The target is TsaE, a tRNA threonylcarbamoyladenosine biosynthesis protein from Leptospira, and this sequence may cover just one domain of it: MIKNFVSVPLGKIKPILSALNQNIDNLLSEKKFPCILFSGDLGAGKTTFIRKWMDSRDSGELVNSPTFALHNLYDLNDIPVHHFDLYRIKDISELFELGFDEIWGKEGISLIEWWEIAESMLPKEGRLYLNIEHDTLETRNYTLETSA

The starting binder is an antibody Fv: VH: EVQLQQSGPELVQPGASVKISCKTSGYGVFNNKKHWVKQSHGKSLEWIGGIIIQAEQTSYKQSFKDKATLTVDKSSSTAYMELNSLTSEDSAVYYCATTFLSYWGQGTLVTVSA VL: DILLTQSPAILSVSPGERVSFSCRASQSVRDNLHWFQQRINGSPRLLIEYATDLLSGIPSRFSGSGSGTDFTLTINSVESEDIADYYCQQSFSITRTFGSGTKLEIK

Predicted starting complex, target first:
Amino acid sequence: MIKNFVSVPLGKIKPILSALNQNIDNLLSEKKFPCILFSGDLGAGKTTFIRKWMDSRDSGELVNSPTFALHNLYDLNDIPVHHFDLYRIKDISELFELGFDEIWGKEGISLIEWWEIAESMLPKEGRLYLNIEHDTLETRNYTLETSA
Amino acid sequence: EVQLQQSGPELVQPGASVKISCKTSGYGVFNNKKHWVKQSHGKSLEWIGGIIIQAEQTSYKQSFKDKATLTVDKSSSTAYMELNSLTSEDSAVYYCATTFLSYWGQGTLVTVSA
Amino acid sequence: DILLTQSPAILSVSPGERVSFSCRASQSVRDNLHWFQQRINGSPRLLIEYATDLLSGIPSRFSGSGSGTDFTLTINSVESEDIADYYCQQSFSITRTFGSGTKLEIK
């Protein structure tokens, strides 16, 4: 299933958040652990989207980019939310050493930026793909895909 | 359905360069990354490298770092591989493939004449 | 690089026979081992991902097993369309590697 949201003003992402949350809630109800796989241009607003998504689920957490830390942990009403940025990863073995394979698809909700770098480590179930592309300075294009 | 169309066969002289194209049709996550693979006659498949289309970020097998250059034209959904300083050992079929190696192009035969 | 050793190099069987292809990794690749089919003059075709998971559209006579270092592809009852080379491939590292392949022939 693929849903496209074209020329979306930065402040009008509620339809995208709603579609994403419906898919997340369905997976959680099936006792699966969602992996939201973010792609798109540098600076397209992935971390800002994640902040707004956390707000949509009534989280008070401060969301920061994990580019250097690789992994930030947030609390979402007693559900751990693991936020990853793989942009700087040069060797997948580092990810296994850090135990990321023990988190992805096995605990809480995982938000993974630049997942393509570690495509081979992704769990086969629970994948939600979200692509964010520039459109204009004030708009973005979003694509939500749920089977790959 | 995702389909990859590669440019046609190349007959080139030693020392020359060649640029192979790979155009992907269809939409979705498979278009996020392109892999390139070499297959010499009678030999196994050898991964060359990959490119994440939106970031234009490349990774290469060490032995191909000075041989291959991966690029992309985002507007046409076309990935390219350039091979430089060709020798007879570069004669092979070259494949492009999508994210997860799920879909493959038809292959491009490169022949470096003696 | 992670070395994948396939054996035997050639399997020659009669139609309807069960056949198994072996792939051994030089180090553990957990379940990040995949199987490809390549018919003569064709492109590689992904059959099985993550050691055991059959792709949609692949005949159920194909199956995969193993983890860690030892992996097996099995064709339960060989058909003439299965004449091909079969490769294992690991994705445990960024640098993917393929096995040397096993050629399936029909007597």

The site centres on a helical stretch of the target that includes W115, E116, I117, E119 and S120. Around it lie loop residues such as Y87, W114 and K124, strand residues such as R127, Y129 and E145, and helical F96 and D101. Binder residues are labelled VH or VL and numbered sequentially along each chain, while unlabelled residues belong to the target. Every structure and binding effect here comes from computation, not measurement. Each design is compared with the parent sequence, meaning the best one so far.

The first design combines VH F100->I with VL R30->K. In CDR-H3, VH F100 rests against W115, E119, L122 and R127, and its backbone hydrogen-bonds to E119. In CDR-L1, VL R30 touches F96 and forms a salt bridge with D101. Predicted binding is sharply reduced, and the parent sequence stays. No reliable pose emerges. Lysine keeps the positive charge while isoleucine gives up a broad ring, so the VH mutation looks the likelier cause, though this pair cannot settle it.

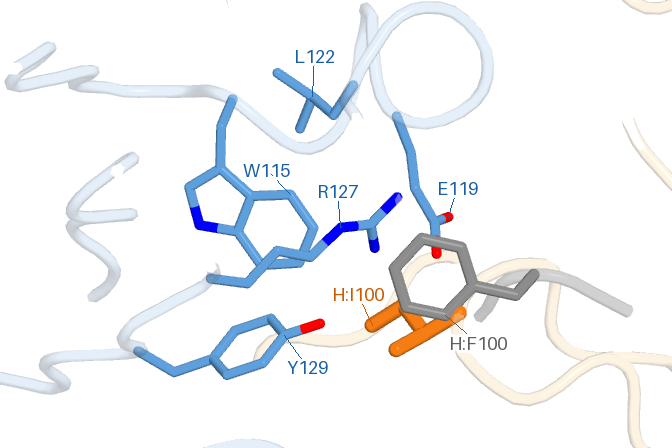
VH F100->I beside W115, E119, L122, R127 and Y129, with the old side chain in gray, the new one in orange and target residues in blue. Dashes in these pictures mark polar contacts in a single prediction; the text counts only contacts that most of the models share.

Next come VH T99->V in CDR-H3, where the threonine touches W115, and VL I94->M in CDR-L3, where the isoleucine meets D91 and I92. The modelled interaction gets stronger, and both mutations enter the parent sequence. VH V99 touches E119 as well as W115, while VL M94 lies against I92. Valine puts a methyl in place of a hydroxyl next to a tryptophan, and flexible methionine may settle more easily than branched isoleucine. Either could account for the gain.

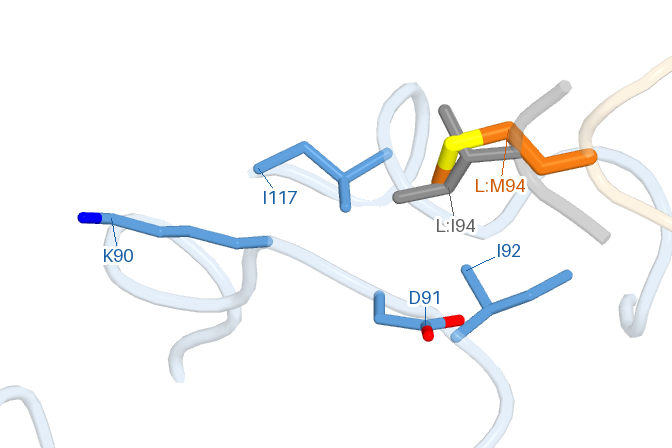
VL I94->M with K90, D91, I92 and I117.

Another design exchanges aromatic rings through VH Y27->H and VL Y50->W. In the current parent sequence, VH Y27 in CDR-H1 only grazes I2, N4 and T143. VL Y50 in CDR-L2 leans on K124 and hydrogen-bonds to R127. Predicted binding is essentially unchanged, and neither mutation is kept. The histidine makes no lasting contact, and the tryptophan just brushes S120 and L122. Since the tyrosines' contacts vanish at little net cost, they probably contribute little.

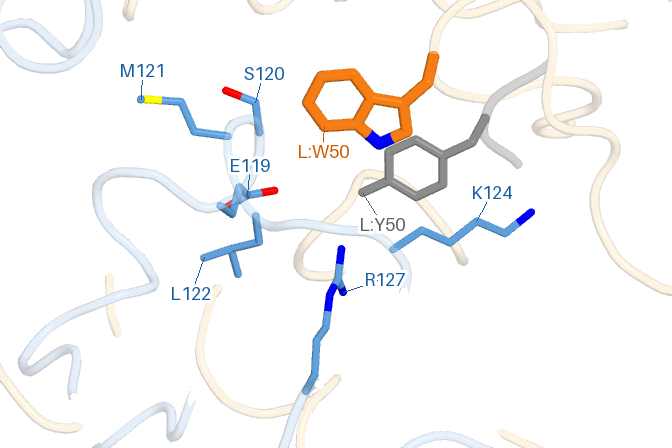
VL Y50->W with E119, S120, M121, L122, K124 and R127.

VH K33->F is tested alone. This CDR-H1 lysine forms a salt bridge with E119 and a hydrogen bond to the backbone of E116. Computed binding goes down steeply, so the lysine stays. The phenylalanine touches E116, and VH F100 picks up Y129, but both of the lysine's polar links are gone. A neutral ring is probably a poor substitute for a positive charge beside these glutamates.

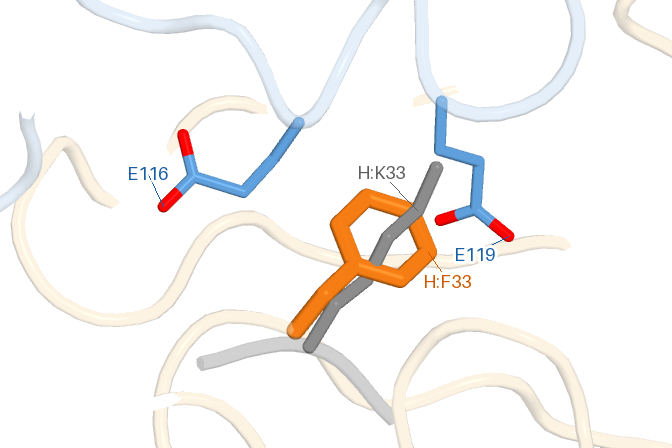
VH K33->F with E116 and E119.

The following design pairs VH K33->M, at that same lysine, with VH G28->S, at a glycine that lightly touches I2 and E145. The modelled interaction gets weaker, and the pair is dropped. The serine hydrogen-bonds to E145, the methionine rests against E116, and VH I52 gains contact with W114. Methionine resembles lysine in shape but has no charge. The serine's share is unknown, yet both replacements at VH 33 point to a need for the amino group.

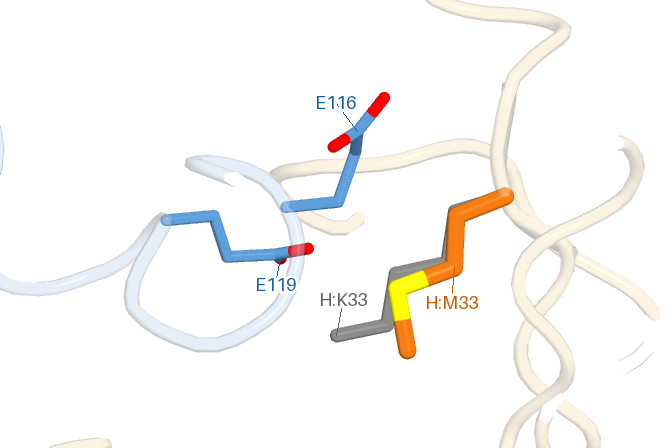
VH K33->M with E116 and E119.

VH N32->S shortens the neighbouring CDR-H1 residue, an asparagine that hydrogen-bonds to S39 and E116 and also lies against the latter. The result is a large fall in computed binding, and the parent sequence stands. The complex has no dependable pose. Serine is still polar, but its short hydroxyl probably cannot span the partners that the amide reaches.

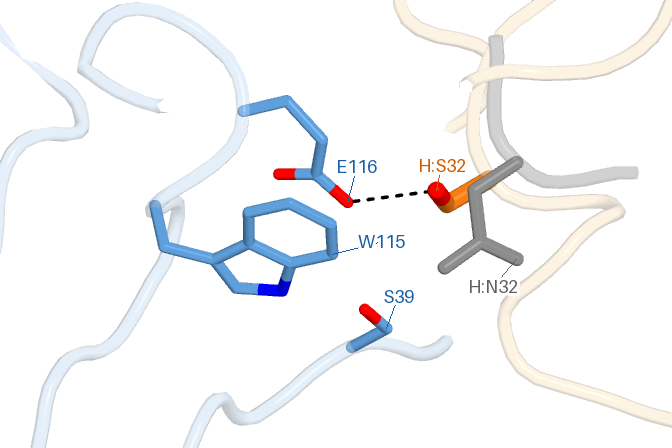
VH N32->S with S39, W115 and E116.

VH N32->S then appears together with VH A55->I, which enlarges a CDR-H2 alanine sitting against W114. Predicted binding is again greatly reduced, with no trustworthy pose, and both mutations are discarded. Because the serine does this much damage alone, all we learn about the isoleucine is that it does not rescue the design.

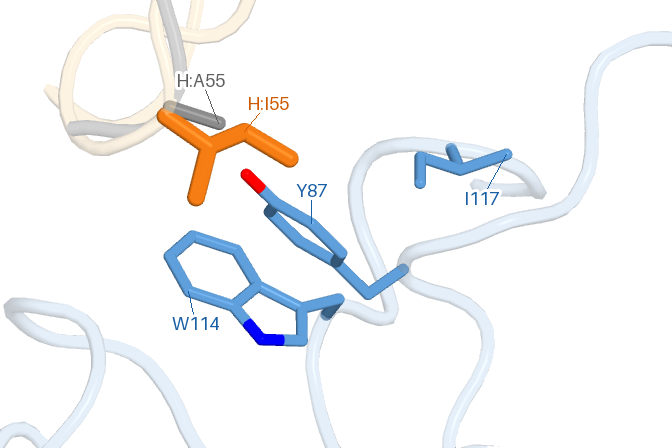
VH A55->I with Y87, W114 and I117, with the variant laid onto the earlier design's pose.

The next pair is VH H35->R and VH Q57->L. The CDR-H1 histidine hydrogen-bonds to E119, while the CDR-H2 glutamine touches I117 and hydrogen-bonds to the backbone of Y87. The modelled interaction gets much weaker, leaving the parent sequence in place. Here too the pose is uncertain. Arginine might seem a natural partner for E119, but VH K33 and VL R96 already surround that glutamate, and another long cation may crowd them. The leucine's effect cannot be separated out.

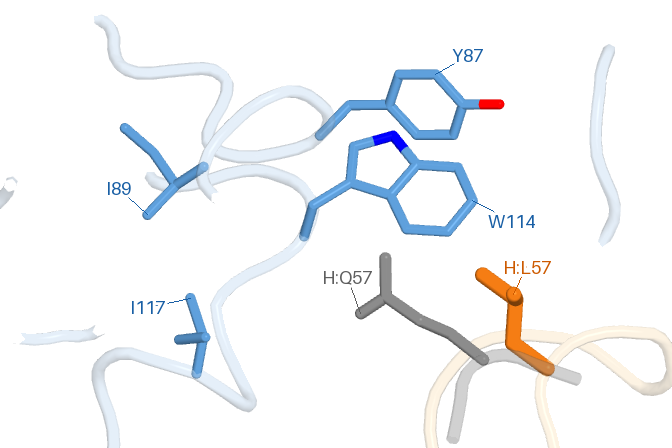
VH Q57->L with Y87, I89, W114 and I117.

In the light chain, VL Y50->N is combined with VL S91->T. The tyrosine contacts K124 and R127, and the CDR-L3 serine hydrogen-bonds to S120 through its backbone. Computed binding goes up, and this becomes the parent sequence. VL T91 keeps the backbone bond and now also nestles against S120, while VL N50 has no persistent target contact. VL M94 gains D91, and VL R96 loses some packing against E119. The threonine's extra methyl may tighten the fit, although removing the bulky tyrosine could also help.

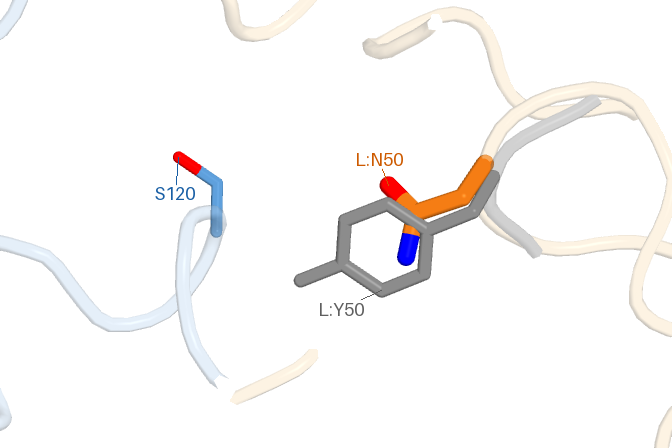
VL Y50->N with S120, with the old binder laid onto the new pose.

VH Q57->I changes only the CDR-H2 glutamine, which at this stage touches just I117. Predicted binding is improved, and the isoleucine is carried forward. It lies against Y87 and W114, whose aromatic rings plausibly suit a hydrocarbon better than an amide. This casts more suspicion on VH H35->R in the earlier pair, though leucine differs in shape from isoleucine and the parent sequence has since changed.

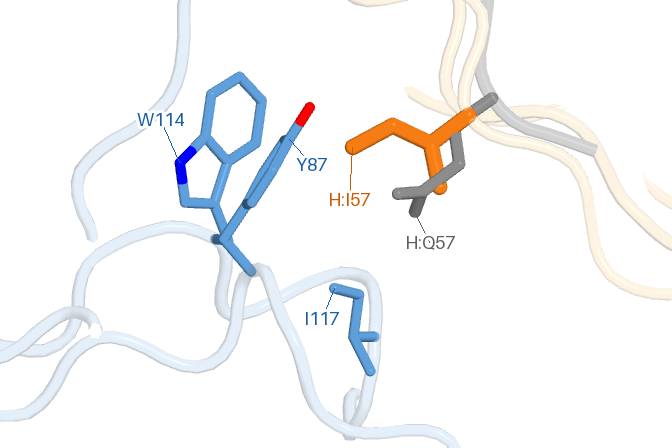
VH Q57->I with Y87, W114 and I117.

VH V29->I is then tried with VH F100->T. The CDR-H1 valine fits against W115, Y129 and E145, with a backbone hydrogen bond to E145, and the phenylalanine still covers W115, E119, L122 and R127. Computed binding drops a long way, and neither mutation survives. No convincing pose is found. Isoleucine could overfill the valine's space, but trading a large ring for a small polar side chain is the more obvious suspect.

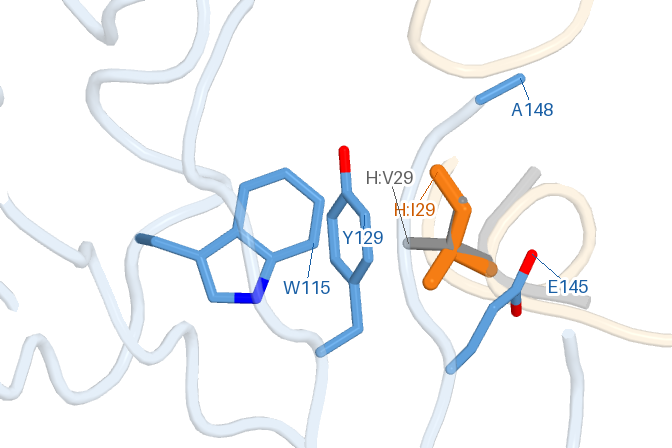
VH V29->I with W115, Y129, E145 and A148.

VH F100->V probes that phenylalanine and its contacts by themselves. The modelled interaction becomes far weaker, so the ring is retained. Valine keeps the backbone hydrogen bond and side-chain contact with E119, but loses W115, L122 and R127. Hydrophobicity alone is apparently not enough. All the smaller, branched residues tried here probably lack the reach and flat surface of phenylalanine.

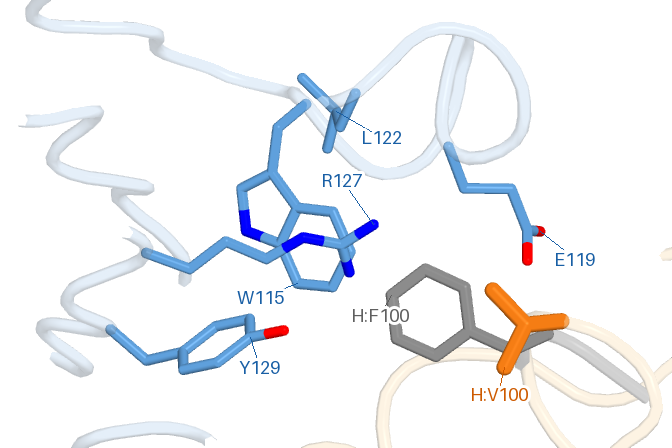
VH F100->V with W115, E119, L122, R127 and Y129.

VH V99->T restores the starting residue where valine touches W115 and E119. Predicted binding stays about level, and the parent sequence keeps its valine. The threonine contacts only W115. Elsewhere, VH Q54 gains a hydrogen bond to D41 and VL M94 loses touch with K90. The position seems to accept either similarly shaped residue, which hints that VL I94->M supplied the earlier gain, although the background is now different.

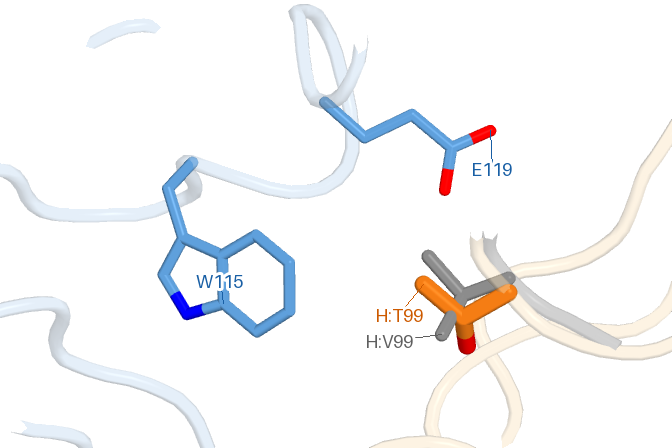
VH V99->T with W115 and E119.

VL R30->G removes the side chain that forms the salt bridge with D101. Computed binding goes down, and the arginine remains. Glycine makes no sustained contact, and VL M94 loses K90. New salt bridges from VH K74 to D41 and from VL E49 to K124 do not make up the difference. The lost charge pair is the likely cause, perhaps along with a more flexible CDR-L1.

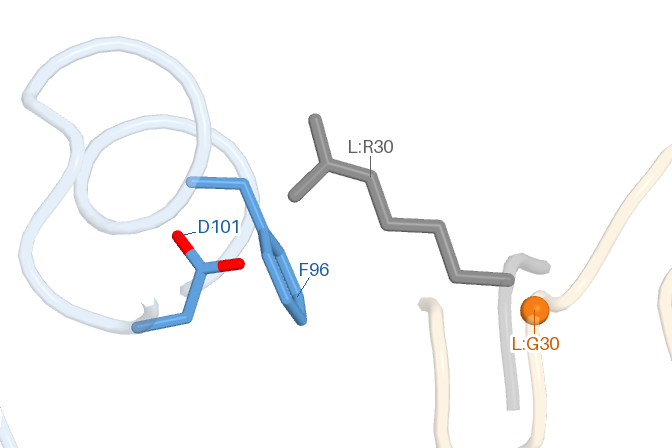
VL R30->G with F96 and D101.

The best design overall carries VH Q57->I, VH T99->V, VL Y50->N, VL S91->T and VL I94->M. Its predicted binding is greatly improved over the start, and its interface is modelled with confidence. Here is its sequence: VH: EVQLQQSGPELVQPGASVKISCKTSGYGVFNNKKHWVKQSHGKSLEWIGGIIIQAEITSYKQSFKDKATLTVDKSSSTAYMELNSLTSEDSAVYYCATVFLSYWGQGTLVTVSA VL: DILLTQSPAILSVSPGERVSFSCRASQSVRDNLHWFQQRINGSPRLLIENATDLLSGIPSRFSGSGSGTDFTLTINSVESEDIADYYCQQTFSMTRTFGSGTKLEIK

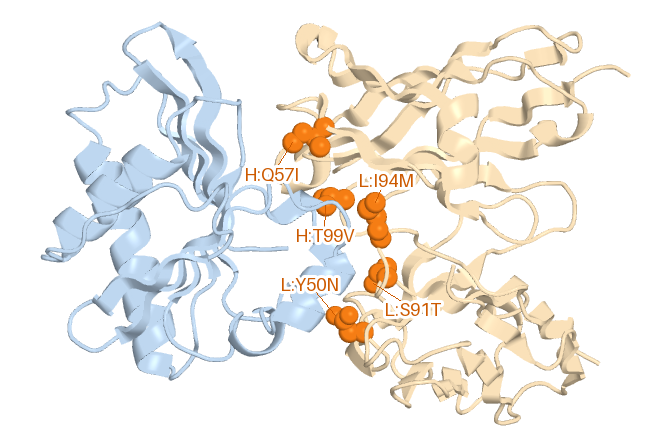
The whole final complex, with the target in pale blue, the binder in pale orange and side chains that differ from the start as orange spheres.

For this target, the predictions favor a precise polar core around E116 and E119. That means a positive lysine at VH 33 and an asparagine at VH 32 that reaches S39 and E116. VH H35 and VL R96 also engage E119, though neither is tested alone. Beside this core, they favor the broad ring of VH F100 across W115, L122 and R127, and an arginine at VL 30 facing D101.

The predicted gains lie around those anchors. The clearest is a hydrophobic isoleucine at VH 57 against Y87 and W114. Methionine at VL 94, and threonine at VL 91 together with asparagine at VL 50, are favored on evidence from paired mutations. VH 99 takes valine or threonine, and VH 27 and VL 50 appear not to need tyrosine. The models argue against neutralizing VH K33, shortening VH N32, shrinking VH F100 or stripping the side chain from VL R30, and, less certainly, against squeezing an arginine into VH 35.